Student: The target is the plasmid stabilization system protein ParE, from Pseudomonadota: MQLEWTQFALQDVERLSKFLFIRNPEAARKVVIMLADAPEMLLLHPQVGPPDESWYPREVRSLFVGSYEMIYELTDSHIIILRIWHTKEDR

The starting nanobody, numbered sequentially along its chain, is: EVQLVESGGGLVQPGGSLRLSCAASGRTDSINKMAWFRQAPGQEREFVAGILLLLDVQLYADSVRGRFTNSRDNSKNTLYLQMNSLRAEDTAVYYCAASPRFGYSLMVNPNRYAYWGQGTLVTVSS

This is the structural model for those sequences.
């Protein structure tokens, strides 16, 4: 099982951290670290996040990390981080 | 393929400074983190400093914190290690490493790096 990040997910980390950096640079660093490391637990527990059936037939789930939601896809061989949203933002 | 070439090593007195460079070439657009490791004779390779490239988020080994600084030049695909207040125990071959993986706490683990340079020798001696 391999863990991958899409370019959009990496851009989401950048977007979310830059929003915080203006007000609190130390908080922005902590969020980057938290988001970068959080998906590693999915290698042990790939189905821990609740599914979103609207993506059928793709198995897409959410991992909630603090005030953020990480959207990931689960295949036979990969866990793919698709997007990351702040829980109060429109998608 | 990614290729890494270190330079800037040499002989320096205790308390002195050196700046190491690691030039990356090839398919560098897939690299998400880079690090410096070092190996003294008879010792295991140890983590020195690392950086997540997306946001330049840095991690330093405790033995070098406050003395060494990572930085990079995106236009040249080059990672720098500024080494100040050098001590005899800093004597080692310094290796640059790179990985397509994104993750902070595992930057210290050499097994997480796909690409390695040949190393550059730093000797700190009177």
């Amino acid at each position: 099982m391999q863990l991958e990040w899409t370019q959009f997910a990496l851009q989401d980390v950048e977007r979310l951290s830059k929003f915080l950096f203006i007000r609190n640079p130390e908080a922005a660093r902590k969020v980057v670290i938290m988001l970068a490391d959080a998906p590693e637990m999915l290698l042990l527990h790939p189905q821990v996040g609740p599914p979103d059936e609207s993506w059928y037939p793709r198995e897409v789930r959410s991992l909630f990390v603090g005030s953020y939601e990480m959207i990931y896809e689960l295949t036979d061989s990969h866990i793919i981080i698709l997007r990351i949203w702040h829980t109060k933002e429109d998608r | 393929e990614v290729q890494l070439v270190e330079s800037g090593g040499g002989l320096v007195q205790p308390g002195g400074s050196l700046r190491l460079s690691c030039a990356a070439s090839g398919r560098t657009d897939s690299i998400n983190k880079m690090a410096w490791f070092r190996q003294a004779p008879g010792q295991e390779r140890e983590f020195v400093a690392g950086i997540l490239l997306l946001l330049d988020v840095q991690l330093y080994a405790d033995s070098v914190r406050g003395r060494f600084t990572n930085s990079r030049d995106n236009s040249k695909n080059t990672l720098y290690l500024q080494m100040n207040s050098l001590r005899a125990e800093d004597t080692a071959v310094y290796y640059c490493a790179a990985s397509p993986r994104f993750g902070y706490s595992l930057m210290v683990n050499p097994n997480r790096y796909a690409y390695w340079g040949q190393g550059t020798l730093v000797t700190v001696s009177s």

How does it sit?

Tutor: All structures and outcomes here are computed, with none confirmed by experiment. In CDR2, L54 packs on target V13 and E14, V57 on V32 and I33, and Q58 makes a backbone hydrogen bond with R29. In CDR3, F102 rests on target W5, L10 and A36, Y104 on I33, and L106 on E40. Y104 and S105 also hydrogen-bond to target D37.

Student: What do L54M and Q58H do?

Tutor: Predicted binding is reduced, and no reliable pose emerges. Flexible methionine may fit target V13 and E14 less snugly, or histidine may disturb the bond to R29.

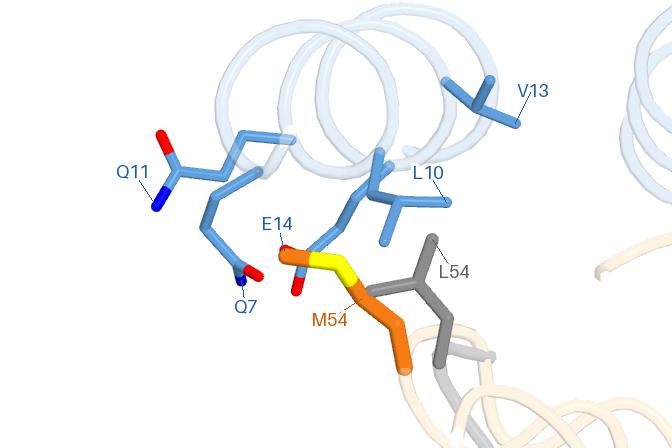
L54M near target L10, V13 and E14, with the old side chain gray, the new one orange and target residues blue. Here and below, any dashes link polar atoms that lie close in one sampled model; a bond that most other predictions lack is treated as absent in the text.

Student: And L55S with Y104S?

Tutor: Predicted binding is greatly reduced, with the placement uncertain. L55 only grazes the target, whereas Y104 covers target I33, so losing that ring is the likelier cause.

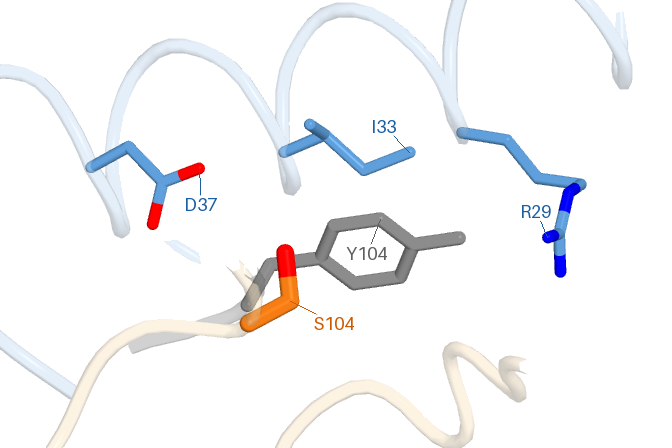
Y104S overlaid on the earlier pose, near target R29, I33 and D37.

Student: What about F102D, G103D and Y104K?

Tutor: They leave predicted binding sharply reduced, without a dependable pose. Charges replace both rings that cover hydrophobic target surface, and an aspartate at 103 could repel target D37.

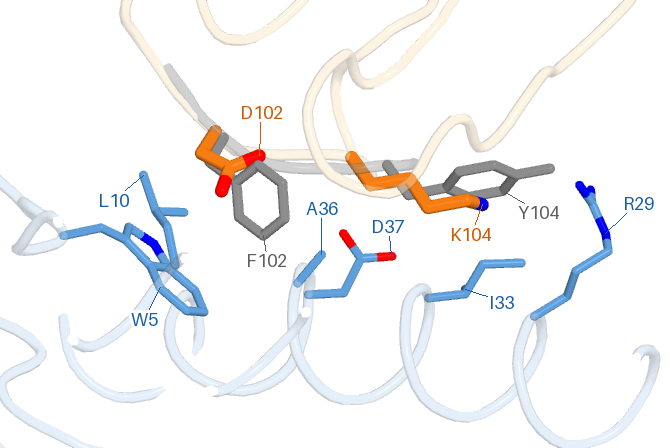
Y104K and F102D overlaid on the earlier pose, near target W5, L10, I33 and D37.

Student: How do L54I and N111D fare?

Tutor: Predicted binding is greatly improved, making this the incumbent. I54 keeps target V13 and E14 and adds V32, while neighbouring L55 settles onto S17, F21 and A28. Position 111 has no stable contact before or after, so isoleucine's branched shape plausibly helps, though the mutations are not separated.

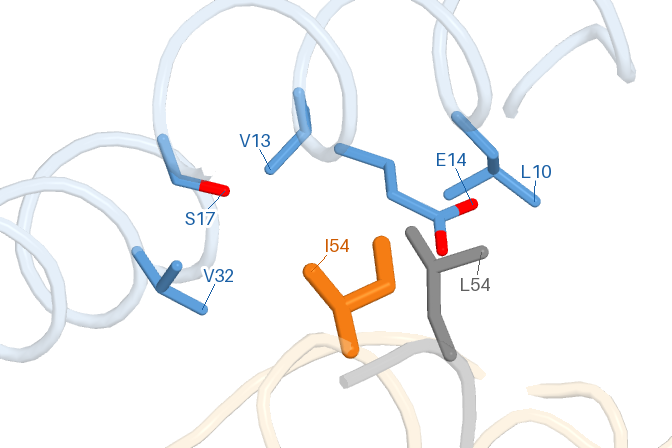
L54I beside target V13, E14 and V32.

Student: Suppose we add I54F and Y104N?

Tutor: Predicted binding is strongly reduced, and the pose is uncertain. Phenylalanine may crowd target V13 and V32, while small, polar asparagine offers I33 little cover.

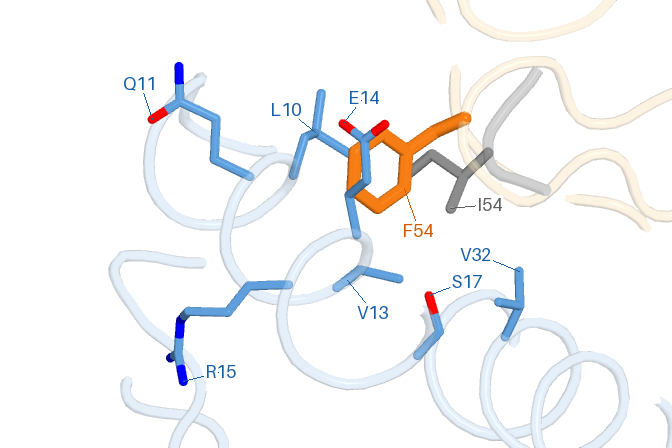
I54F overlaid on the earlier pose, near target V13, E14 and V32.

Student: And I54W with Y104N?

Tutor: Again predicted binding is much reduced, with no trustworthy pose. Tryptophan is bulkier still, but both designs share Y104N, so neither shows that a ring at 54 is responsible.

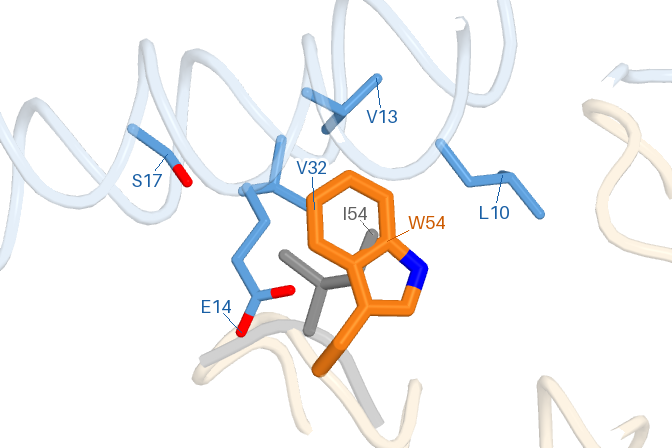
I54W overlaid on the earlier pose, near target V13, E14 and V32.

Student: What comes of K33A, Q58T and L106R?

Tutor: Predicted binding is improved, and all three join the incumbent. R106 packs on target E40 as leucine did, but its positive tip adds a salt bridge, a plausible source of the gain. Binder positions 33 and 58 lack steady contacts on either side of this change, though indirect effects remain possible.

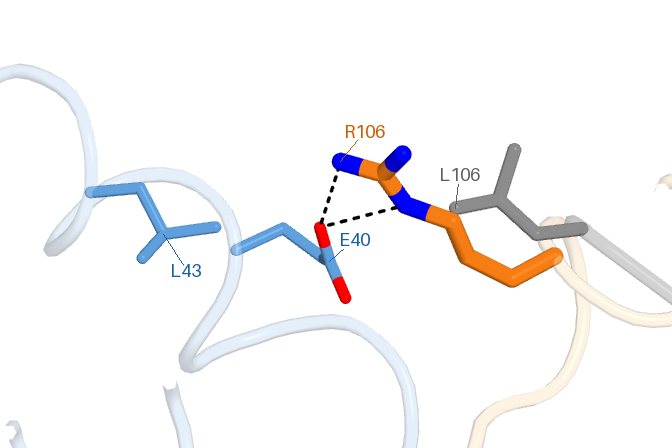
L106R beside target E40 and L43.

Student: What about D29S and I31V in the binder's CDR1?

Tutor: Predicted binding is essentially unchanged, so the incumbent stays. Neither position engages the target, before or after.

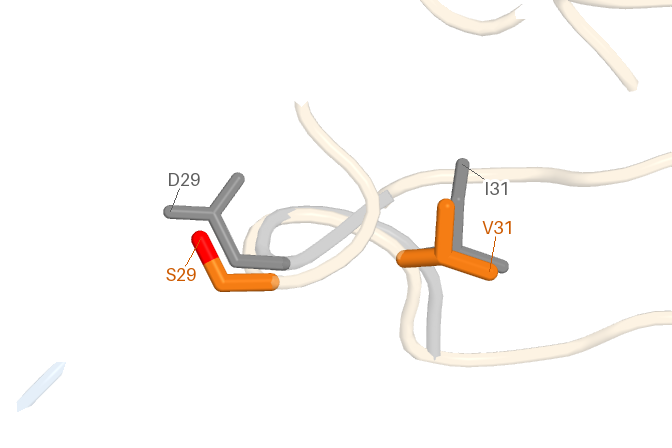
D29S and I31V, with no target residue close enough to draw.

Student: And L55S, F102W and Y104R?

Tutor: These give greatly reduced predicted binding and no convincing pose. Serine gives up leucine's packing, tryptophan may overfill the site at target W5, L10, V13 and A36, and arginine puts a charge near I33. Their effects cannot be separated.

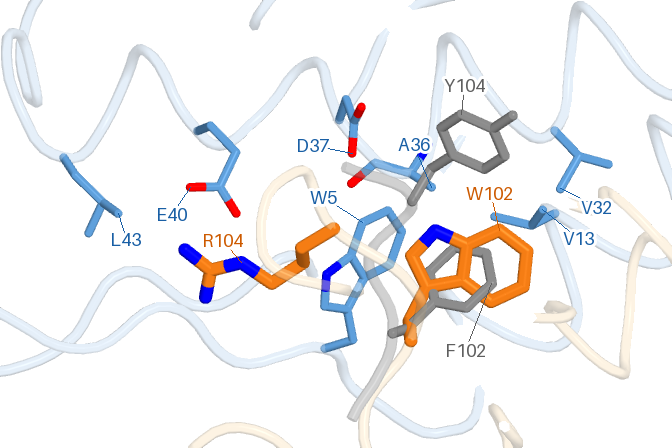
F102W and Y104R overlaid on the earlier pose, near target W5, V13, A36 and D37.

Student: How about L52V, L55N and Y104W?

Tutor: Predicted binding is heavily reduced, with the pose unresolved. L52 only brushes target V32 and A36, and polar asparagine replaces a leucine lying on F21. Tryptophan keeps 104 aromatic, but may be the wrong shape for target I33.

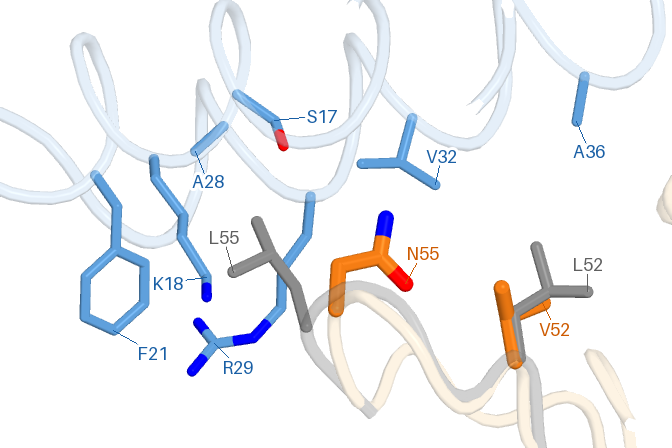
L55N and L52V overlaid on the earlier pose, near target S17, F21, A28 and V32.

Student: What happens with L55G and R101F?

Tutor: Predicted binding is improved, giving a new incumbent. Glycine gives up the packing on target S17, F21, A28 and V32, and 101 has no stable contact as either residue. Elsewhere, I54 trades target V32 for L10, and backbone hydrogen bonds form from T58 to R29 and from F102 to W5. The loops may be reseating, perhaps helped by glycine's flexibility, but either mutation could drive that.

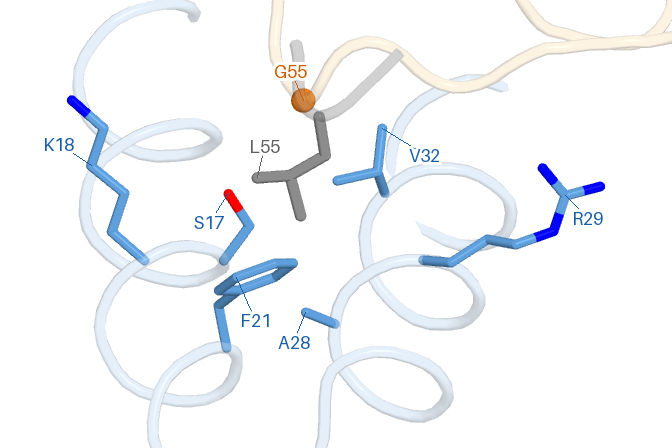
L55G near target S17, F21, A28 and V32.

Student: Then D29S, V108P and R112K in the binder?

Tutor: Predicted binding is about unchanged, and they are not kept. None of these positions holds the target, old or new. F102 loses its backbone bond to target W5, apparently at little cost.

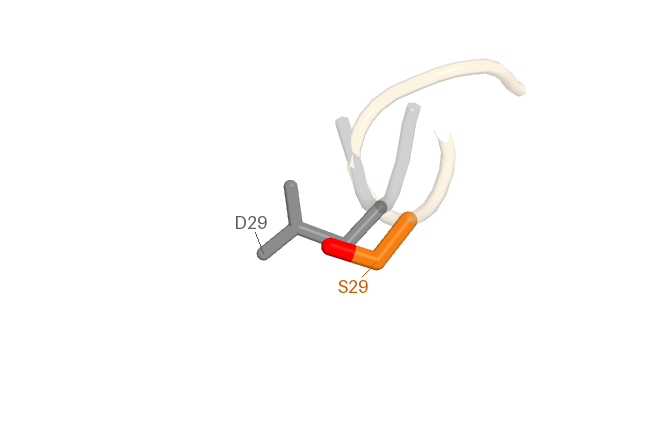
D29S, with no target residue near enough to show.

Student: What do Y104D and S105G do?

Tutor: Predicted binding is severely reduced, with no reliable placement. The incumbent's Y104 covers target I33 and hydrogen-bonds to R29 and D37. Aspartate removes the ring and may repel D37, while glycine lacks the hydroxyl that S105 offers that same acid.

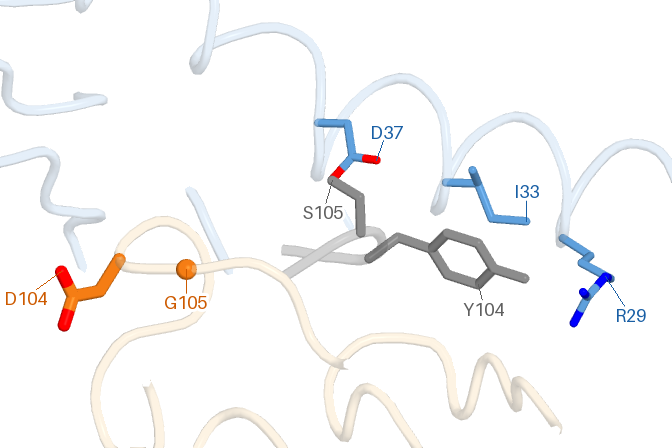
Y104D and S105G overlaid on the earlier pose, near target R29, I33 and D37.

Student: And L52V, T58Q and R106L?

Tutor: The result is much reduced predicted binding and an uncertain pose. Leucine cannot form the salt bridge with target E40, and glutamine may shift the backbone bond to R29. Both residues occur in earlier designs that do dock, so trimming L52 may matter too.

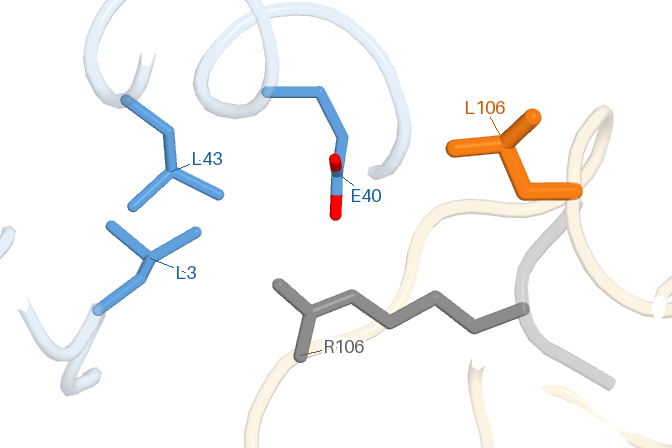
R106L near target L3, E40 and L43.

Student: What if the binder reverts with A33K and I54L?

Tutor: Predicted binding is greatly reduced. L54 keeps target V13 and E14 but touches V32 instead of L10, and the bonds from F102 to W5 and Y104 to R29 disappear. Binder position 33 still makes no steady contact. Together with the earlier L54I design, this suggests isoleucine suits the site better, although neither design changes it alone.

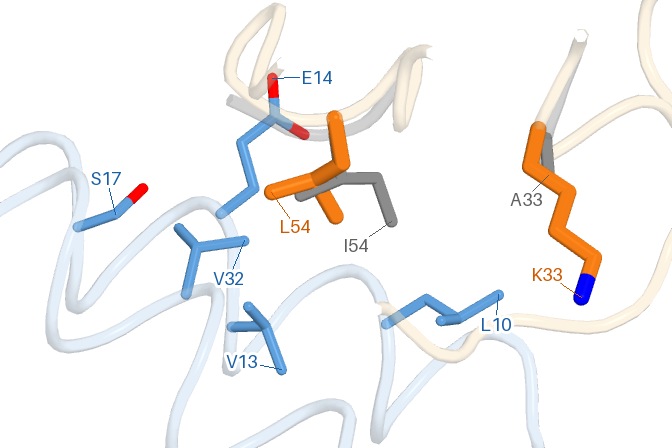
I54L beside target L10, V13, E14 and V32.

Student: How do L52R, G103L and S105L fare?

Tutor: Predicted binding is sharply reduced, and no credible pose forms. L52 and G103 both skim target A36, where larger side chains may not fit. Leucine at 105 also lacks serine's hydroxyl for target D37.

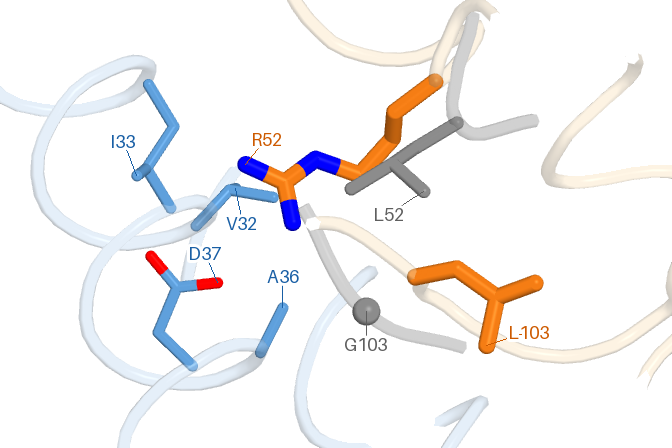
L52R and G103L near target V32, I33, A36 and D37.

Student: Which design is best overall?

Tutor: The incumbent carrying K33A, L54I, L55G, Q58T, R101F, L106R and N111D. Its modelled interface is confident, and predicted binding is greatly improved over the start.

Its sequence is: EVQLVESGGGLVQPGGSLRLSCAASGRTDSINAMAWFRQAPGQEREFVAGILLIGDVTLYADSVRGRFTNSRDNSKNTLYLQMNSLRAEDTAVYYCAASPFFGYSRMVNPDRYAYWGQGTLVTVSS

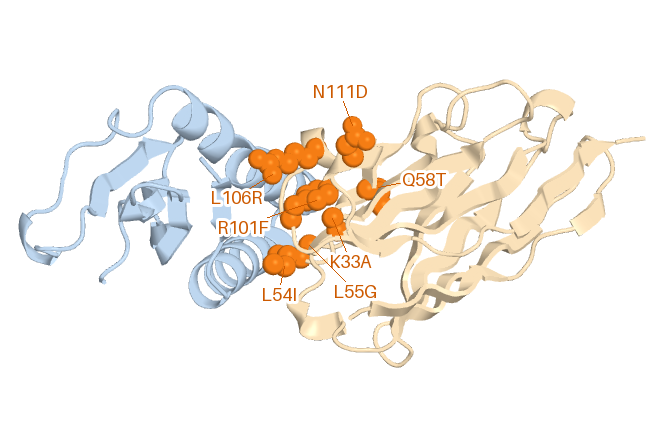
The whole final complex, with the target pale blue, the binder pale orange and side chains that differ from the start as orange spheres.

Student: So what does this target want from a binder?

Tutor: The predictions favor hydrophobic packing flanked by polar partners. In CDR2, that means branched I54 on target L10, V13 and E14, V57 on R29, V32 and I33, and a backbone bond from T58 to R29. Position 55 needs no side chain in this setting.

In CDR3, they favor the F102 ring on target W5, L10, V13 and A36, and Y104 covering I33 while bonding to R29 and D37. S105 supplies a small hydrogen-bond donor for target D37, and R106 a positive charge for E40.

They argue against replacing Y104, putting charge or extra bulk at 102, enlarging G103 or I54, altering L52, or removing the S105 hydroxyl. Each of those warnings comes from combined mutations, so no single substitution is proven to be the cause.